# Side-chain replacements in a minibinder against phosphatidylethanolamine-binding protein

The starting design is an 80-residue minibinder that lays its first helix across surface loops of phosphatidylethanolamine-binding protein, with a smaller foothold from its second helix. All structures and binding changes described here are computed predictions, not experimental observations.

Target sequence: MAWSLSSSAFENDGEIPKKHTCDGEDVSPPLSWEAAPEEAKELALICDDPDAPVGTFTHWVIWGMSPKLRSLPEAIPDMESPFAMAGSSQGKNDFGKIGYGGPCPPRGAPHHYHFRLYALDTATDLKPGSSKAELLKAMEGHIVARAELVGLYGRK

Starting binder sequence: NDDDLSPEERARREARRRGKKLLYQSEVFYKNLKKSYALDADDPEDRATIDQILANMAAFIEEIKEHLRRLDAGEMPPPL

The two are predicted to dock like this:
């Protein structure tokens, strides 16, 4: 089943606009997806960079989203529990901050930034500010659909 | 990351950068939420509840603005 994740800001395998990187406003991109499977009880999303020199670097962790949700607007506030996203929580990224931290690769070849959306058949019950590792553990055995969007960004 | 700044000056500059980003995020999110509710005929919730969410967001935006004002005045207010 091909569940897809898209952005109005960039195409899959396309360049992430500077607005969504450390070279701009450093805010989350807008994201959209199709309806999750009927058995889904929660959505979660992780953005990471496997091309980082010291291993996979986590840029964004968000969970607790309603399975009826079809999109995230850009610029989700850097809060553990963003307003108007009732039940939703954000965790720490590898910059040590809550919420989205945009691409900021060393000068050289572009890095691949993977936005992965997960539909879960359970509620994670994770506290706001939890880590990527804690989210992955809570999702283990409960993922009923997944989708990916890959953006590229390089600094010259 | 101005290496010539004192530790206190670097901390204040970083706090200001974070506050500015949060203000931008919160204002954009507030506008989008307000627009959606004003134009959406399918409002399943009590209008009073929606108004309270918007009021809480507006209050937080003002708190961020005050935080930034204090930083500009040379103060170091508690983190948001």
């Amino acid at each position: 089943m091909a569940w897809s994740l898209s952005s109005s800001a960039f195409e899959n395998d396309g360049e992430i606009p500077k607005k969504h990187t450390c070279d701009g406003e450093d805010v989350s991109p807008p994201l959209s997806w199709e309806a999750a499977p009927e058995e889904a009880k929660e959505l979660a999303l992780i953005c990471d960079d496997p091309d980082a020199p010291v291993g996979t670097f986590t840029h964004w962790v968000i969970w607790g989203m309603s399975p009826k949700l079809r999109s995230l607007p850009e610029a989700i506030p850097d809060m553990e529990s963003p307003f108007a996203m009732a039940g939703s929580s954000q965790g720490k990224n590898d910059f040590g901050k809550i919420g989205y931290g945009g691409p900021c690769p060393p000068r050289g070849a572009p890095h691949h930034y993977h936005f992965r959306l997960y539909a879960l058949d359970t509620a994670t019950d994770l506290k706001p500010g939890s880590s990527k590792a804690e989210l992955l553990k809570a999702m283990e055995g409960h993922i009923v659909a997944r989708a990916e969007l890959v953006g590229l960004y390089g600094r010259k | 990351n101005d290496d010539d700044l004192s530790p206190e000056e670097r901390a204040r500059r970083e706090a200001r950068r974070r506050g500015k980003k949060l203000l931008y995020q919160s204002e954009v999110f507030y506008k989008n939420l307000k627009k959606s509710y004003a134009l959406d005929a399918d409002d399943p919730e009590d209008r009073a509840t929606i108004d309270q969410i918007l009021a809480n967001m507006a209050a937080f935006i003002e708190e961020i603005k005050e935080h930034l004002r204090r930083l500009d005045a040379g103060e170091m207010p508690p983190p948001l």

On the first helix, the binder's Lys21 and Gln25 make polar contacts around the target's Asp26 and Asp78. The binder's Leu22, Val28 and Phe29 rest along the target loop from Pro73 to Phe83, and its Tyr24 meets target Glu25 and Val27. Each variant is made from the current lead and compared with it, beginning with this design.

What is the predicted outcome of changing asparagine 56 to isoleucine, at a second-helix position with no lasting target contact? Binding is about unchanged. The isoleucine only grazes target Phe83, apparently too lightly to matter, and is not kept.

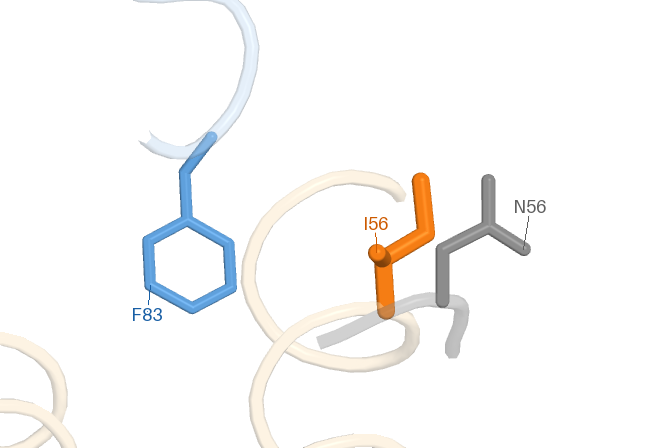
Asparagine 56 to isoleucine beside target Phe83, with the old side chain gray, the new one orange and the target blue. Only one of the repeated predictions is pictured each time, with dashes for its possible hydrogen bonds; a bond that most other predictions lack is treated as absent in the text.

Does phenylalanine 60 to leucine, which removes a second-helix ring resting on target Met79, compromise recognition? No, predicted recognition is essentially unaffected, and the lead stays. Leucine also reaches Met79, suggesting that this contact does not need an aromatic ring.

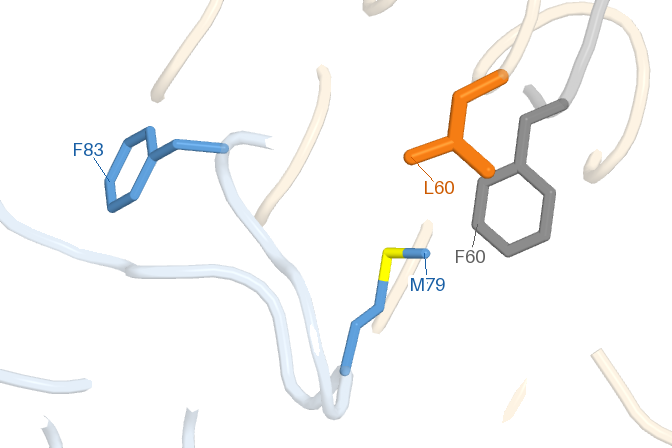
Phenylalanine 60 to leucine, with target Met79 and Phe83.

The binder's Lys34, on the first helix, has no steady partner on the target. After lysine 34 to alanine, does binding go down? No, it stays level in the model. Alanine finds no partner either, and the replacement is left behind.

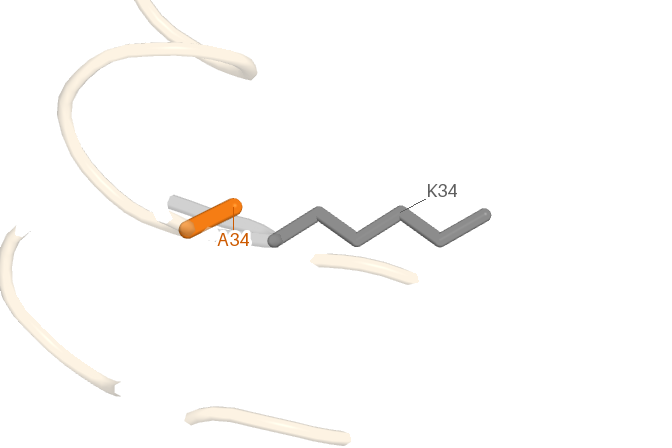
Lysine 34 to alanine, with no target residue close enough to show.

What does phenylalanine 60 to valine do, putting a still shorter side chain where the ring meets target Met79? It leaves predicted binding about the same, so phenylalanine stays. Valine leans on target Phe83 instead, while the binder's Leu22 picks up Met79, which may compensate.

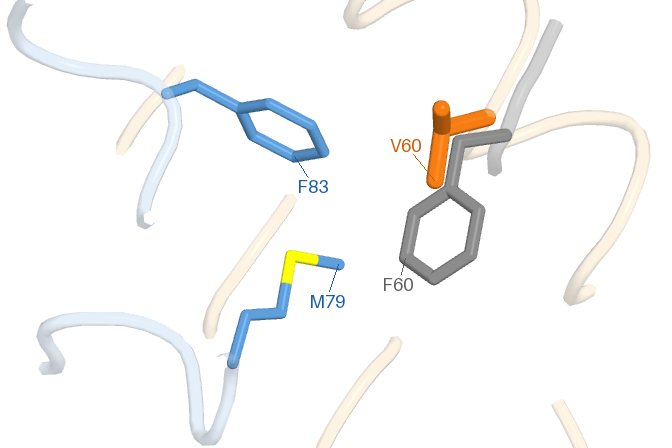
Phenylalanine 60 to valine, with target Met79 and Phe83.

Good or bad for binding: valine 28 to asparagine, where the first helix sits against target Ala75? Very bad, the model predicts. The variant cannot be placed reliably on the target, so its contacts are unknown. A plausible reason is that a polar amide is costly to bury against alanine's methyl group.

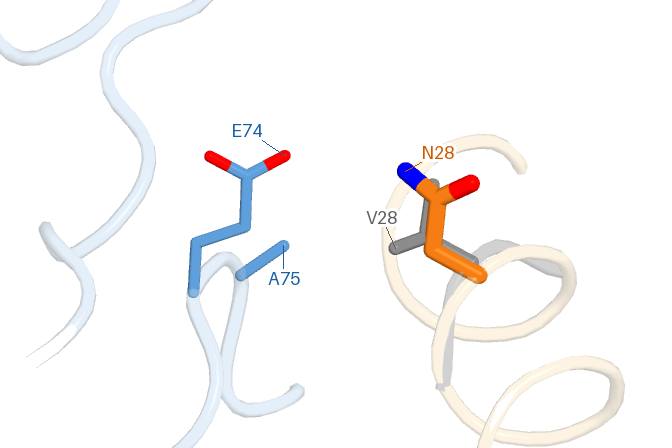
Valine 28 to asparagine, overlaid on the earlier pose, with target Glu74 and Ala75.

The binder's Lys21 forms salt bridges with target Asp26 and Asp78 and hydrogen-bonds to the Asp26 backbone. Does lysine 21 to glutamate improve binding, or is it a liability? It is a large predicted liability. No dependable bound arrangement emerges, probably because a negative charge now faces the aspartates that lysine attracted.

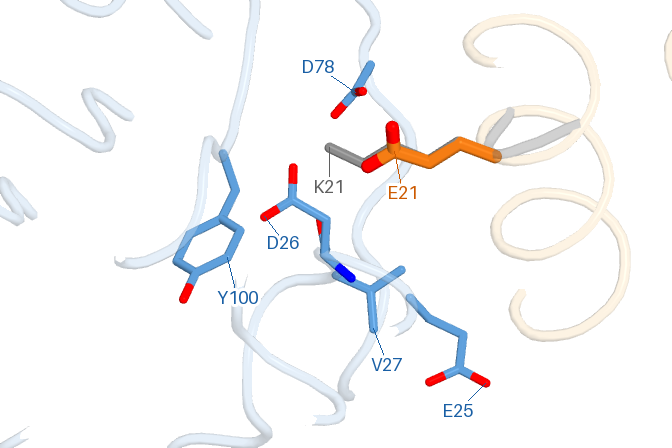
Lysine 21 to glutamate, overlaid on the earlier pose, near target Glu25, Asp26 and Asp78.

How does leucine 33 to phenylalanine turn out, at a first-helix position with no steady hold on the target? Predicted binding improves, and this variant becomes the current lead. The ring brushes target Ala84, and the binder's Ile53 now settles against the same residue. The extra bulk may help both helices meet this loop.

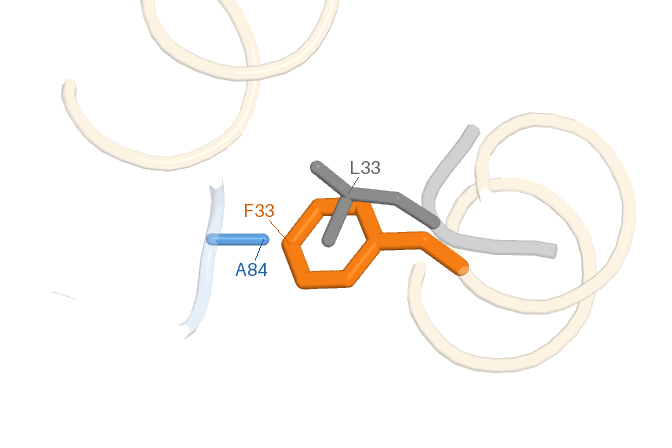
Leucine 33 to phenylalanine, with target Ala84.

Does isoleucine 53 to threonine compromise recognition, given that this second-helix residue now rests on target Ala84? No, predicted recognition improves, and threonine is carried forward. It only skims target Met85, but the binder's Tyr37 gains target Met85 and Ala86, and its Phe29 trades target Ala84 for Phe83. The smaller side chain may let its neighbours fit better.

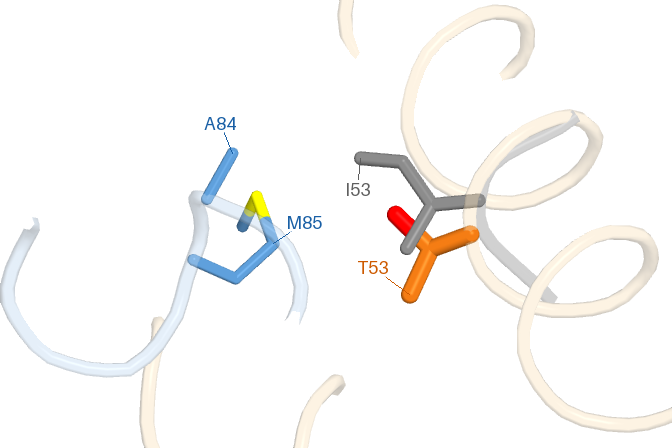
Isoleucine 53 to threonine, with target Ala84 and Met85.

After threonine 53 to lysine, replacing that light touch on target Met85, does binding go down? Yes, it is predicted to fall steeply, so threonine stays. The lysine and the binder's Phe33 contact target Ala84, while its Phe29 loses target Phe83 and its Ser36 loses target Ser71 and Pro73. A long, charged side chain seems to unsettle the surrounding fit.

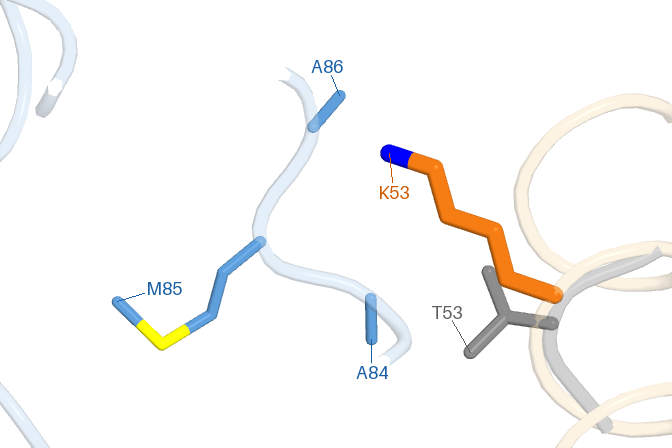
Threonine 53 to lysine, with target Ala84, Met85 and Ala86.

The binder's Phe29 lies among target Pro73, Ile76, Pro77, Phe83 and Met85. What does phenylalanine 29 to valine do to binding? It leaves the prediction roughly unchanged and is not adopted. Valine retains Pro73, Ile76 and Pro77. The binder's Lys21 loses its salt bridge to target Asp26, but its Asp46 gains one to target Lys68 and its Leu22 reaches target Met79, perhaps balancing the losses.

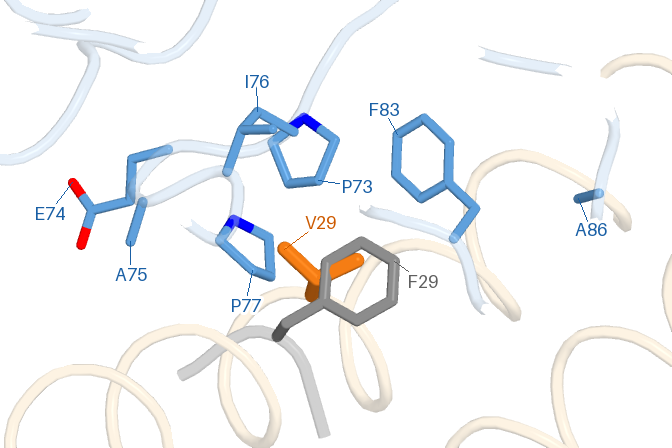
Phenylalanine 29 to valine, with target Pro73, Ile76, Pro77 and Phe83.

In the binder's connecting loop, Ser36 makes a backbone hydrogen bond to target Ser71 and touches target Pro73. Is serine 36 to methionine good or bad for binding? Bad, by prediction. Methionine holds no steady contact, and the binder's Tyr37 comes away from target Leu69, Met85 and Ala86. The longer side chain probably keeps the loop from seating.

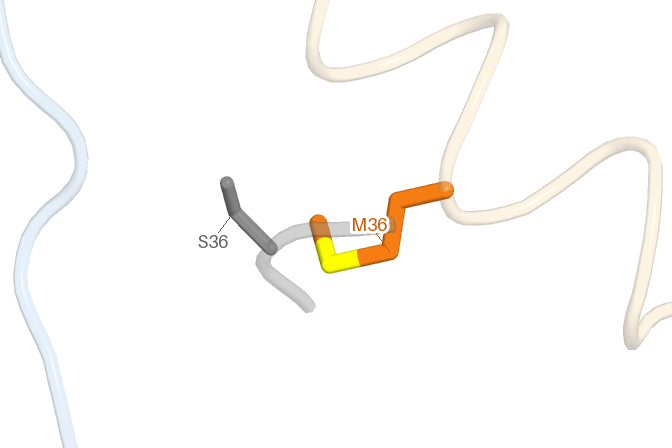
Serine 36 to methionine, with the old binder overlaid on the new pose and no target residue in range.

Does leucine 39 to histidine, at a loop position just grazing target Met85, help binding or hinder it? It is a predicted liability. Histidine has no lasting partner, the binder's Ser36 loses target Ser71 and Pro73, and its Tyr37 loses target Leu69. New packing around target Ala84 apparently cannot make up for a loosened loop.

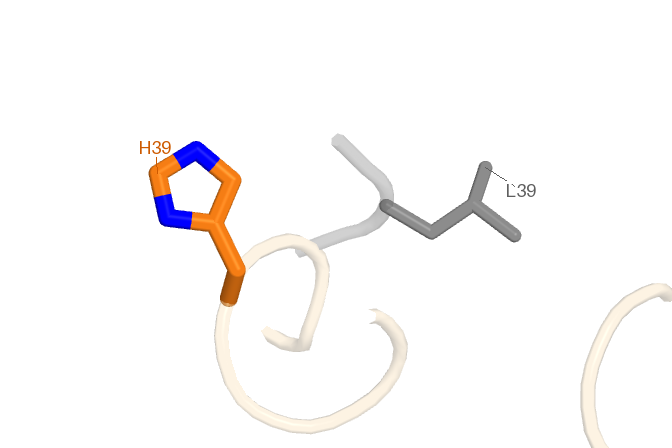
Leucine 39 to histidine, with the old binder overlaid on the new pose and no target residue in range.

What is the outcome of threonine 49 to methionine, where the second helix rests on target Met85? Predicted binding is impaired. Methionine lies against target Ala86 instead, which the binder's Tyr37 no longer reaches, and the binder's Gln25 loses its hydrogen bond to the backbone of target Ile76. The added length may nudge the binder out of position.

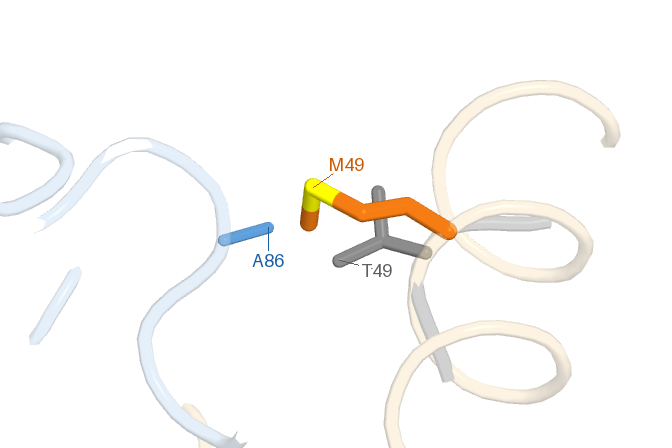
Threonine 49 to methionine beside target Ala86, with the old binder overlaid on the new pose.

In the current lead, the binder's Phe60 sits against target Phe83. Does phenylalanine 60 to glycine compromise recognition? Yes, modelled recognition suffers. Glycine scarcely reaches Phe83, and the binder's Tyr37 loses target Met85 and Ala86. Since leucine and valine are tolerated in the starting design, the position likely needs some nonpolar bulk, and glycine may also weaken the helix.

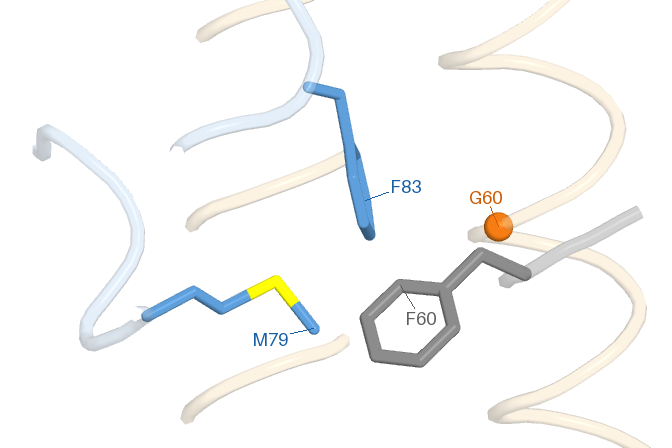
Phenylalanine 60 to glycine, with target Met79 and Phe83.

The binder's loop residue Tyr37 lies against target Leu69, Met85 and Ala86. After tyrosine 37 to aspartate, does binding go down? No, it goes up in the model, making this the current lead. The binder shifts, with aspartate lightly touching target Arg70. The binder's Ala38 gains a backbone-to-backbone hydrogen bond with Arg70 and its Phe33 reaches target Pro73, though its Lys21 gives up the salt bridge to target Asp26. Removing the ring may let the backbones meet, perhaps helped by attraction to the arginine.

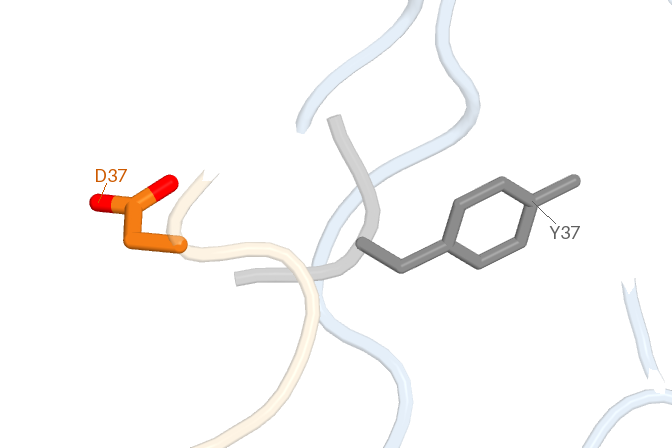
Tyrosine 37 to aspartate, with the old binder overlaid on the new pose and no target residue close enough to draw.

What does methionine 57 to alanine do, where the second helix meets target Phe83? It enhances predicted binding and joins the current lead. Alanine still contacts Phe83, and the binder's Phe29 now does too, while its Thr53 leaves target Ala84. Trimming the side chain plausibly gives the rings room to meet.

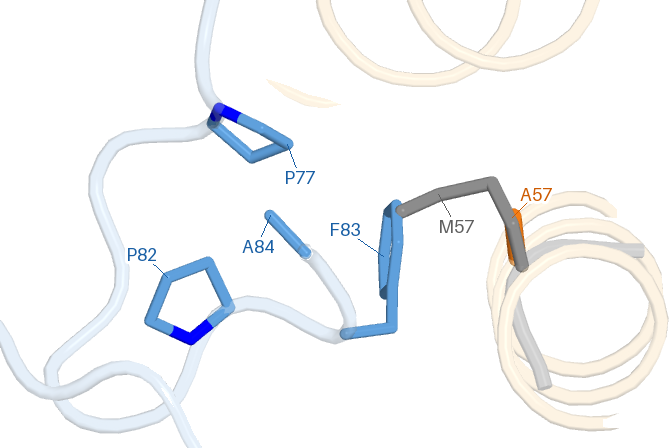
Methionine 57 to alanine, with target Pro77, Pro82, Phe83 and Ala84.

Good or bad for binding: alanine 38 to leucine, at the loop residue that bonds to the backbone of target Arg70 and nestles against target Ser71? Very bad, according to the model. Leucine touches target Ser71 and Pro73, but the binder's Phe33 loses Pro73 and its Leu39 loses target Lys68. The larger residue seems to crowd out its neighbours, even though the binder's Lys21 regains target Asp26.

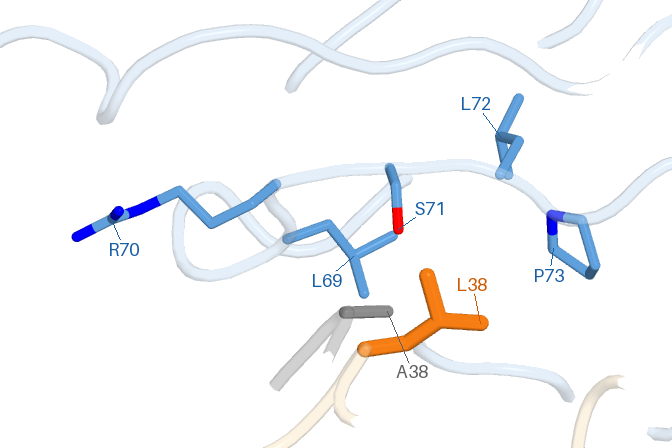
Alanine 38 to leucine, with target Arg70, Ser71 and Pro73.

The best design overall combines leucine 33 to phenylalanine, tyrosine 37 to aspartate, isoleucine 53 to threonine and methionine 57 to alanine. It is predicted to bind far better than the start, with a confidently modelled interface.

Final binder sequence: NDDDLSPEERARREARRRGKKLLYQSEVFYKNFKKSDALDADDPEDRATIDQTLANAAAFIEEIKEHLRRLDAGEMPPPL

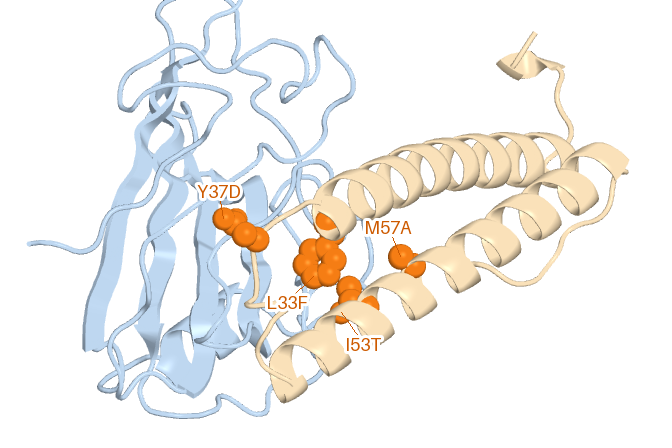
The final complex, with the target pale blue, the binder pale orange and the replaced side chains as orange spheres.

Against this target, the predictions favor a first helix with a positive charge at position 21, facing target Asp26 and Asp78, and a compact nonpolar residue at 28 against target Ala75. The binder's Gln25 hydrogen-bonds to target Ile76 and Asp78, though no variant tests it. Phenylalanine suits binder position 33, near target Pro73 and Met85, while positions 29 and 60 accept either a ring or a smaller hydrophobic side chain.

Elsewhere, the predictions mostly favor short side chains on the binder: threonine at 49 and 53, and alanine at 57 beside target Phe83. In its loop they favor Ser36, Asp37 and Ala38, which allow backbone pairing with target Arg70, followed by Leu39 against target Lys68 and Leu69. They argue against a negative charge at binder position 21, a polar amide at 28, histidine at 39, lysine at 53, glycine at 60 and added bulk at 36, 38 or 49.